The target is a catechol 2,3-dioxygenase-like enzyme of the lactoylglutathione lyase family, from Thermoactinomycetaceae.

Target sequence: MQLVEQHLVVSDLKRSTDFYEKKLGFTLGYDTGNNILFYWLDPEHQSMLGLWQQGSAGNGPDSSGPDTSQIIRQHLAFQLPLPQFHETVQRLKEDGLQITDFFGNETEEGSVHPWMPIVSVYFPDPDGHVLELLSFLPEQPRPDWPAMSYSEWQQRIADKG

Starting minibinder: SLIEKIEEFLEKFKDNPPVYEVAQKMFDEVQEKVEDSDDDDQAENLLIILLDKLKQLYALTKQ

Predicted structure:
Amino acid sequence: MQLVEQHLVVSDLKRSTDFYEKKLGFTLGYDTGNNILFYWLDPEHQSMLGLWQQGSAGNGPDSSGPDTSQIIRQHLAFQLPLPQFHETVQRLKEDGLQITDFFGNETEEGSVHPWMPIVSVYFPDPDGHVLELLSFLPEQPRPDWPAMSYSEWQQRIADKG
Amino acid sequence: SLIEKIEEFLEKFKDNPPVYEVAQKMFDEVQEKVEDSDDDDQAENLLIILLDKLKQLYALTKQ
């Protein structure tokens, strides 16, 4: 079972499309014509993110989408292969996006959650939805290790095996 | 409060001392950032993310 569709309510669809298309590089897959847009999340076009303008068709009893009467902050995580993760983080920082680690500090490399393990970064969308980019790491999980910088993880893995 | 929720959740690790120490250390570090923050929305997001990841850590270590 795989999740293939998720939805966000946004206050200004134009601003959000500029962010998700131009900053994140998402490709528009379907425009409903009713202020609801669906973006592809993967190269195989199997999963989509729906952006719903606040106040659009989601308010009625016949709606299958989110309640669009208010914006409730969501947390979404997007997975990339490790080389693509590093390249994307660098590009987003060069584009002026404020990218933080698990502890809320600005980062160029991300932080590792050793219990997975993953390396990840966090940043908000225009409405304050929390976005996370992550990549799975090939090493064994270390649930007795704290979150740390990616460089610190590499050093500990090299020292420990 | 979120801080109180996190404090209560941390007690779930008490029977796993190595993981409890890690969870407490992460909470201490996030709390320092929250106490130093002038941005209430950022502070709330840090606590929400921490609680979410502590729940994930617990699920992975209690199975």

Nothing here was tested at the bench: all structures and effects on binding are computed predictions.

## Variant 1: K53L

Following K53L, the target was predicted to be bound less well than by the starting design. The mutation replaced a long, positively charged side chain on the binder's third helix with a branched hydrocarbon. Neither sequence could be placed reliably on the target, so the loss could not be traced to a contact. The starting sequence remained the working design.

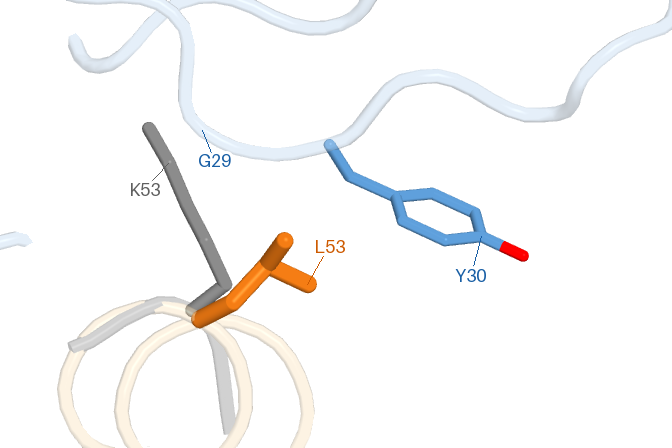
K53L near target G29 and Y30, with the old binder laid onto the new pose, the old side chain in gray, the new one in orange and target residues in blue. Only one of the repeated predictions is pictured each time, with dashes for its possible hydrogen bonds; the text follows the consensus of the predictions, so the two can differ.

## Variant 2: L46E

With L46E, the binder was expected to grip the target more loosely than the working design did. This was the opposite kind of swap on the same helix, from hydrophobic to charged. Glutamate is costly to shield from water, but with the binding mode still uncertain, that explanation was only a guess. Leucine stayed.

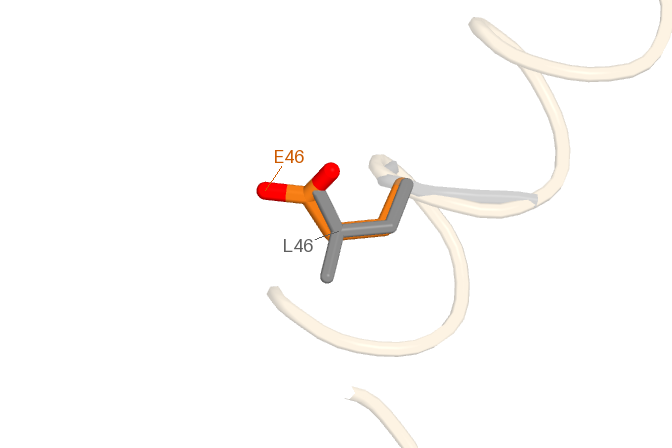
L46E, with the old binder laid onto the new pose and no target residue close enough to draw.

## Variant 3: L57K

L57K came out indistinguishable from the working design in predicted binding. It also put a charge in place of a leucine, farther along helix 3. There was no dependable pose before or after to show what either side chain touched, and the mutation was not kept.

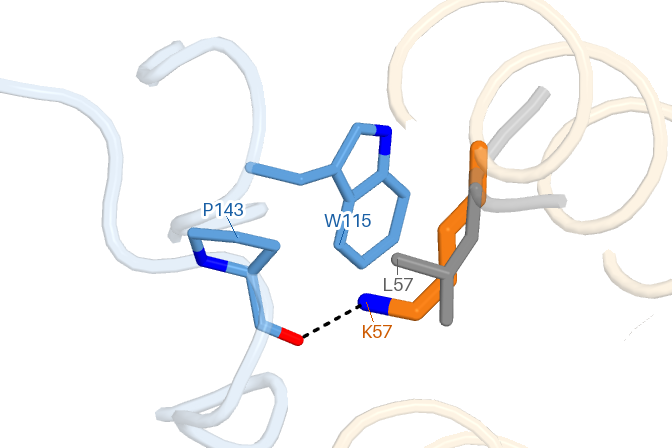
L57K with target W115 and P143.

## Variant 4: L60A

Following L60A, the binder was modelled to bind about as strongly as before. Alanine suits a helix but removes most of leucine's hydrophobic surface, here near the end of helix 3. Both complexes were too uncertain to interpret, and the working design was unchanged.

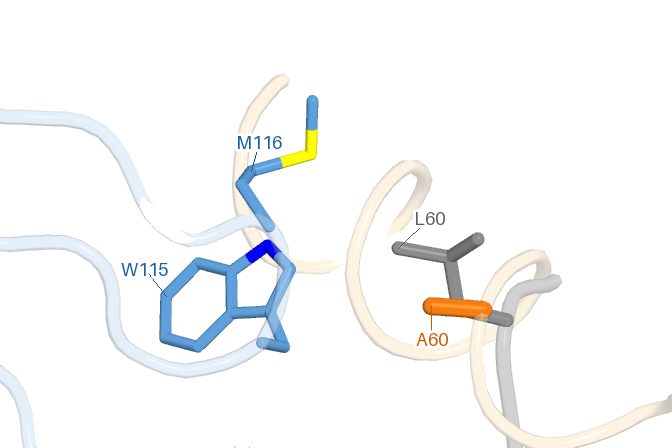
L60A with target W115 and M116.

## Variant 5: E8A

E8A appeared inconsequential for predicted binding. It removed a negative charge from the binder's first helix, but the model still found no convincing placement on the target. Glutamate was retained.

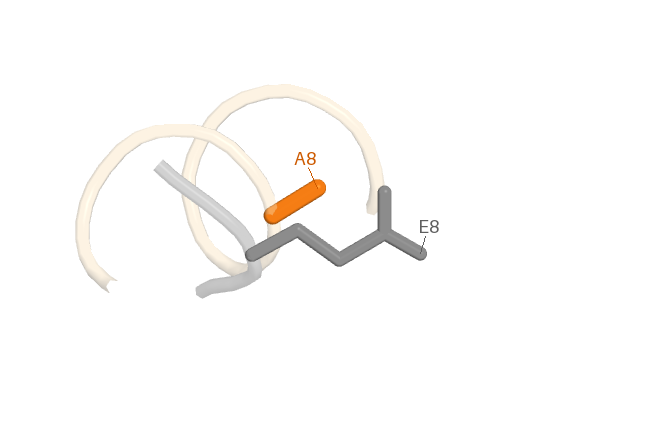
E8A, with no target residue near enough to show.

## Variant 6: D41Q

After D41Q, the target was expected to be held about as well as by the working design. Glutamine made this site at the start of helix 3 neutral and slightly longer while keeping it polar. The pose remained unresolved, and the mutation was set aside.

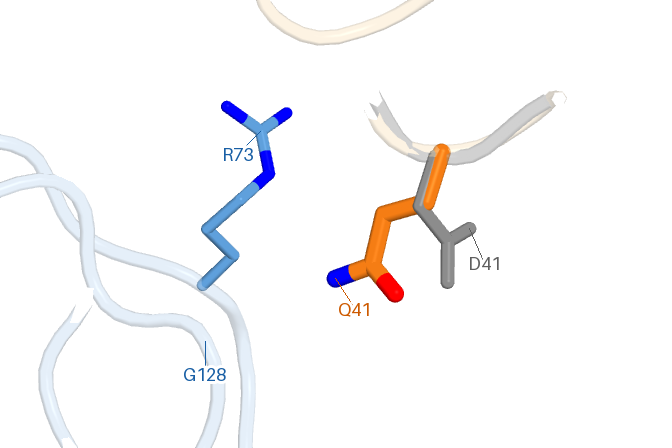
D41Q with target R73 and G128.

## Variant 7: L46E/D52S

Once L46E/D52S was made, the predicted grip was looser than the working design's. The pair effectively moved a negative charge along helix 3, again without producing a trustworthy pose. L46E had been unfavorable alone, so it could account for the loss, and the effect of D52S remained unknown. Neither was kept.

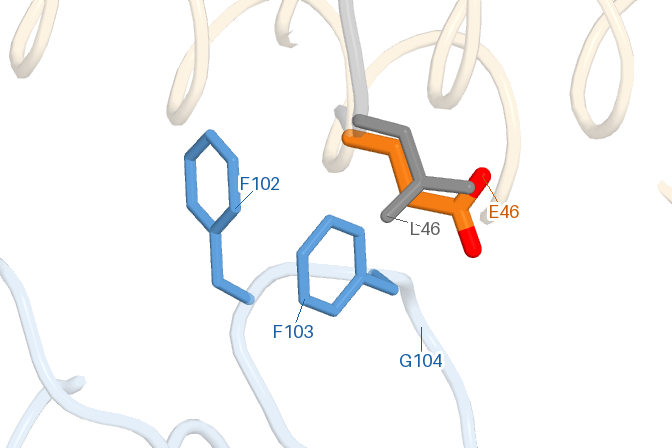
L46E with target F102, F103 and G104.

## Variant 8: Q31M

Q31M was computed to bind more tightly than the working design. The complex now had a credible pose, although the new methionine, on helix 2, made no consistent contact with the target.

Methionine is about as long as glutamine but hydrophobic. It may have helped the binder's helices settle together, though the contacts do not explain the gain. This variant became the working design.

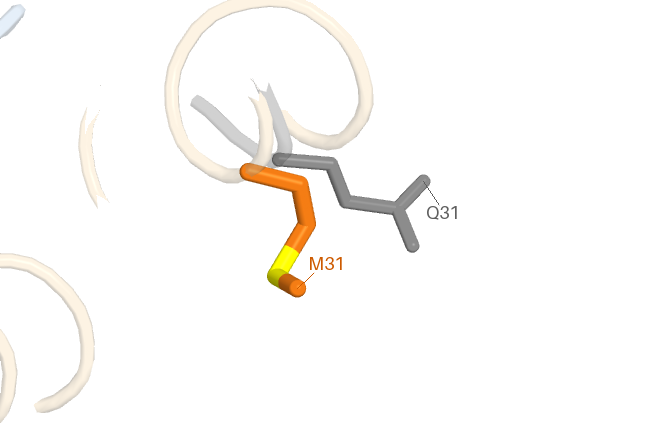
Q31M, with no target residue within drawing distance.

## Variant 9: L50R/Q56E

Following L50R/Q56E, the binder was predicted to bind far more weakly. In the working design, binder L50 grazed target F102, while binder Q56 hydrogen-bonded to target W115 and lay against both W115 and M116. With these helix 3 mutations, the model could no longer place the binder reliably.

Both introduced charge beside hydrophobic target side chains. Glutamate can still accept a hydrogen bond, but it is harder to strip of water than glutamine, and arginine is a bulky, polar substitute for leucine. Either or both could have caused the damage, and the pair was dropped.

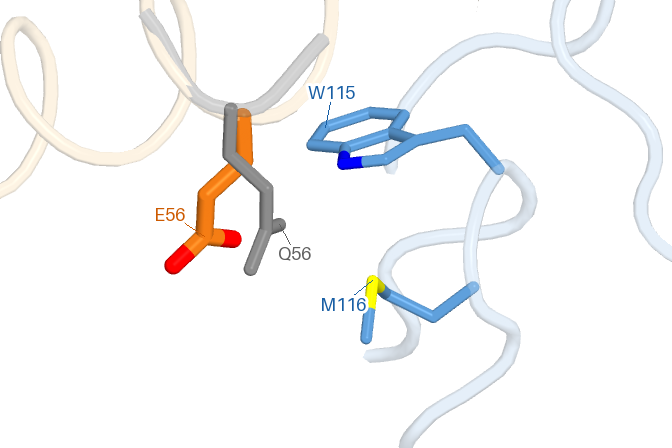
Q56E with target W115 and M116, with the variant laid onto the earlier design's pose.

## Variant 10: V22A

V22A appeared beneficial to predicted binding. Valine and alanine at this helix 2 position both rested against the target loop residues D144, W145 and P146, so the differences lay elsewhere. Binder M26 gained packing against target F103 and P146, and binder V30 switched from target F102 to F103. Binder D41 lost its salt bridge and backbone hydrogen bond with target R73.

The smaller side chain may have let helix 2 sit more snugly against the loop, and alanine also favors a helix more than valine does. V22A joined the working design.

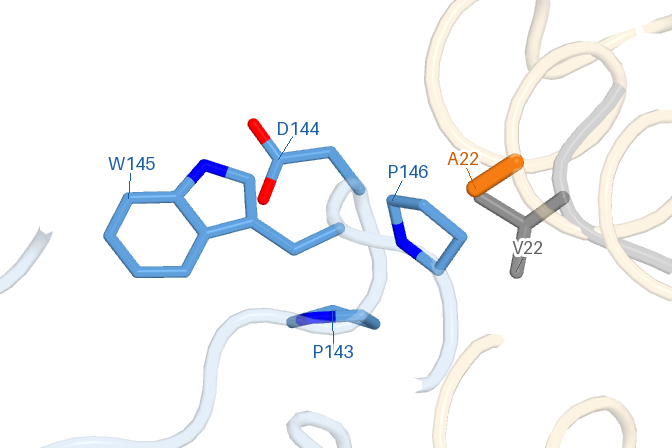
V22A with target P143, D144, W145 and P146.

## Variant 11: E29R/I49V

Following E29R/I49V, the target was predicted to be bound better than by the working design. On helix 2, R29 lay against target F103, as the glutamate had. On helix 3, V49 kept isoleucine's contacts with target F102 and Y122 and added H75. Binder D41 recovered its salt bridge and backbone hydrogen bond with target R73, and binder Q42 formed a hydrogen bond to the backbone of target G104. Binder M26 lost touch with F103.

Arginine's flat, positive end can interact well with an aromatic ring, while the shorter valine may have let helix 3 approach the target's strands. Their contributions could not be separated, and both were carried forward.

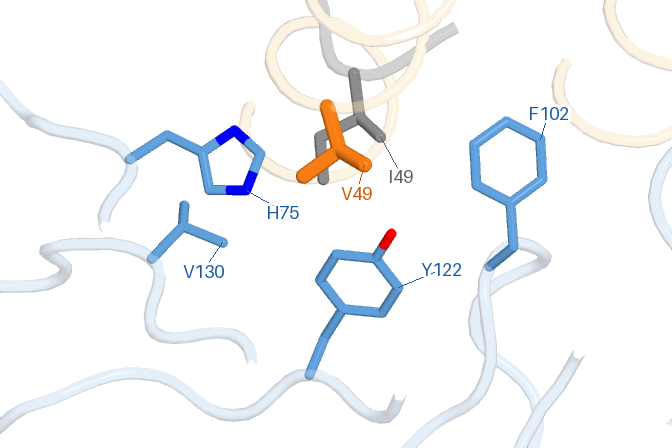
I49V with target H75, F102, Y122 and V130.

## Variant 12: A22V

With A22V, the binder was expected to hold the target more loosely than the working design did. The restored valine still met target D144, W145 and P146, but its neighbors lost their footing: binder V19 left target P143, and binder K25 and M26 left P146. Binder V30 regained target F102.

This supported the idea that extra bulk at position 22 props helix 2 away from the loop. Alanine stayed.

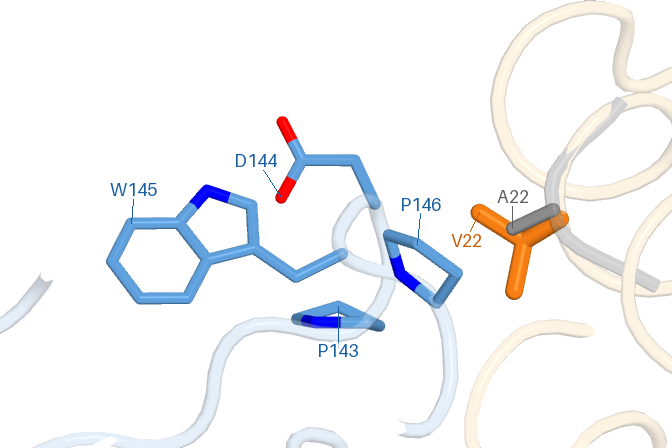
A22V with target P143, D144, W145 and P146.

## Variant 13: N45S/L60I

N45S/L60I was computed to be a tighter binder than the working design. Binder N45 had hydrogen-bonded to target R73 and packed against V130, whereas serine only brushed R73, G128 and V130. At the far end of helix 3, L60 had rested on target W115, and isoleucine made just light contact with W115 and M116. Binder E44, meanwhile, gained packing against target R73.

Both mutated sites touched the target less firmly, so their own contacts do not explain the gain. Serine may have left room for R73 to settle beside E44, but neither mutation was tested alone. Both entered the working design.

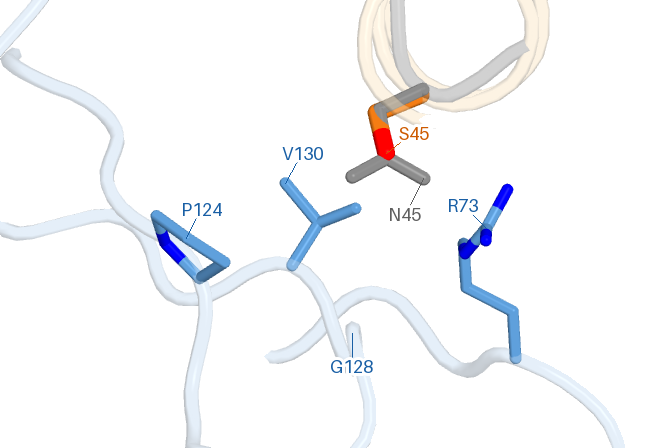
N45S with target R73, P124, G128 and V130.

## Variant 14: A22I

Following A22I, predicted binding was weaker. Isoleucine touched target D144, W145 and P146, as alanine did. Just as with valine, however, binder V19 lost target P143, and binder K25 and M26 lost P146. New packing of binder V30 on target F102 and binder D41 on target R73 did not make up for it.

Both larger, beta-branched residues had now disturbed the same neighbors, suggesting a tight fit against this loop. The working design kept alanine.

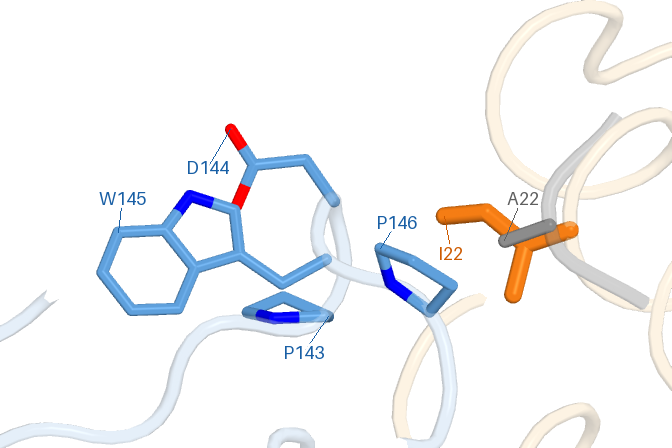
A22I with target P143, D144, W145 and P146.

## Variant 15: E44H/S45T

E44H/S45T appeared detrimental to modelled binding. Binder E44 had both packed against target R73 and formed a salt bridge with it, while histidine only skimmed it. T45 made a hydrogen bond to R73, but farther along helix 3, binder I48 lost R73, binder V49 lost target H75, and binder D52 lost its hydrogen bond to H75.

A mostly neutral histidine cannot replace glutamate's charge, and threonine's extra methyl group may have nudged the helix outward. Whichever mattered more, the new hydrogen bond was not enough, and both mutations were discarded.

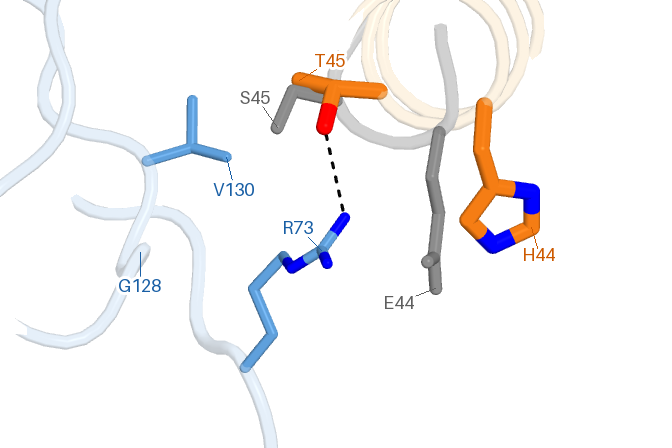
E44H/S45T with target R73, G128 and V130.

## Variant 16: V30I/E32A

After V30I/E32A, the target was predicted to be bound about as well as by the working design. I30 packed against target F103 just as valine had, and binder L46 also picked up F103. Position 32, likewise on helix 2, had no lasting target contact as either glutamate or alanine.

The site beside F103 seemed to accept a slightly larger hydrophobic residue without rewarding it, although opposing effects of the mutations could not be excluded. The pair was not adopted.

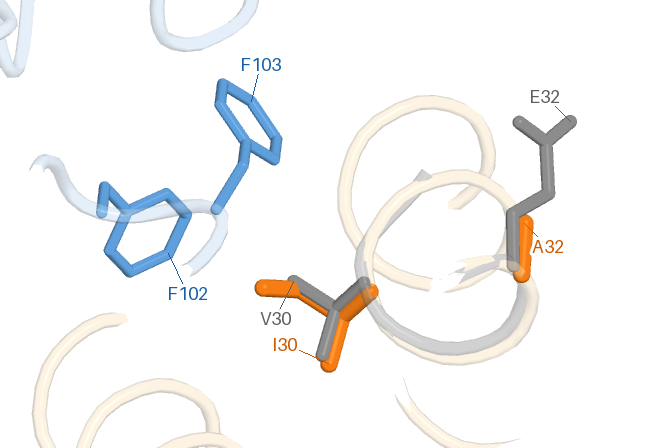
V30I/E32A with target F102 and F103.

## Variant 17: L46F

Once L46F was made, the predicted grip was far looser than the working design's. Phenylalanine packed on target G104 as leucine had, but binder Q42, a helical turn away, lost its hydrogen bond to the G104 backbone.

Glycine has no side chain, so position 46 met the target's main chain directly, and a rigid ring may have been too bulky there. That fits the broken hydrogen bond, though the contacts hardly explain so large a loss. Leucine was retained.

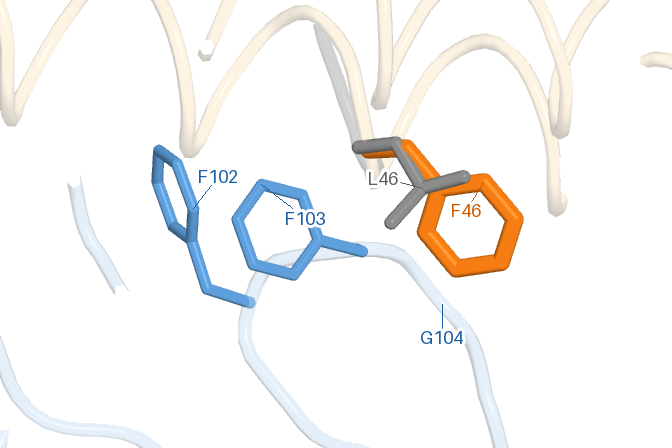
L46F with target F102, F103 and G104.

## The resulting design

The best design overall was variant 13, carrying V22A/E29R/Q31M/N45S/I49V/L60I. It was predicted to bind far better than the starting sequence, with a confidently modelled interface.

Final sequence: SLIEKIEEFLEKFKDNPPVYEAAQKMFDRVMEKVEDSDDDDQAESLLIVLLDKLKQLYAITKQ

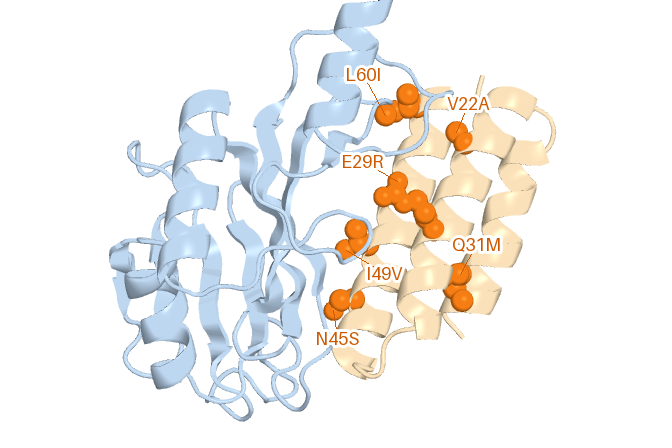
The whole final complex, with the target in pale blue, the binder in pale orange and side chains that differ from the start as orange spheres.

## What this target wants

The predictions favor a binder that covers the target's aromatic and proline-rich loops with closely fitting, mostly hydrophobic side chains. On helix 2, binder V19, A22, K25 and M26 covered the target loop from P143 to A147, with M26 also reaching F102 and W115. The clearest preference was for a small residue at 22, where alanine beat both valine and isoleucine. Binder R29 and V30 lay against target F103, and binder K33 met G104 and hydrogen-bonded to N105.

On helix 3, binder L46 sat on target G104, L50 on F102, and V49 among H75, F102, Y122 and V130. Binder L57 covered target W115 and P143, with binder T61 also on P143. Small side chains at 45 and 49 were favored, though each arrived with a second mutation.

Polar partners completed the modelled interface. The acidic binder residues D41 and E44 paired with target R73, Q42 hydrogen-bonded to the target's G104 backbone, and D52 to target H75. Binder Q56 hydrogen-bonded to target W115. Binder K53 lay along target F102, H113 and W115 and formed a salt bridge with E132, a dual role that leucine could not fill.

The predictions argue against extra bulk at binder position 22, a phenylalanine or glutamate at 46, and leucine at 53. They also disfavor charging 50 and 56 together, or giving up the acid at 44 while enlarging 45. Overall, they favor side chains that leave their neighbors room to reach the target.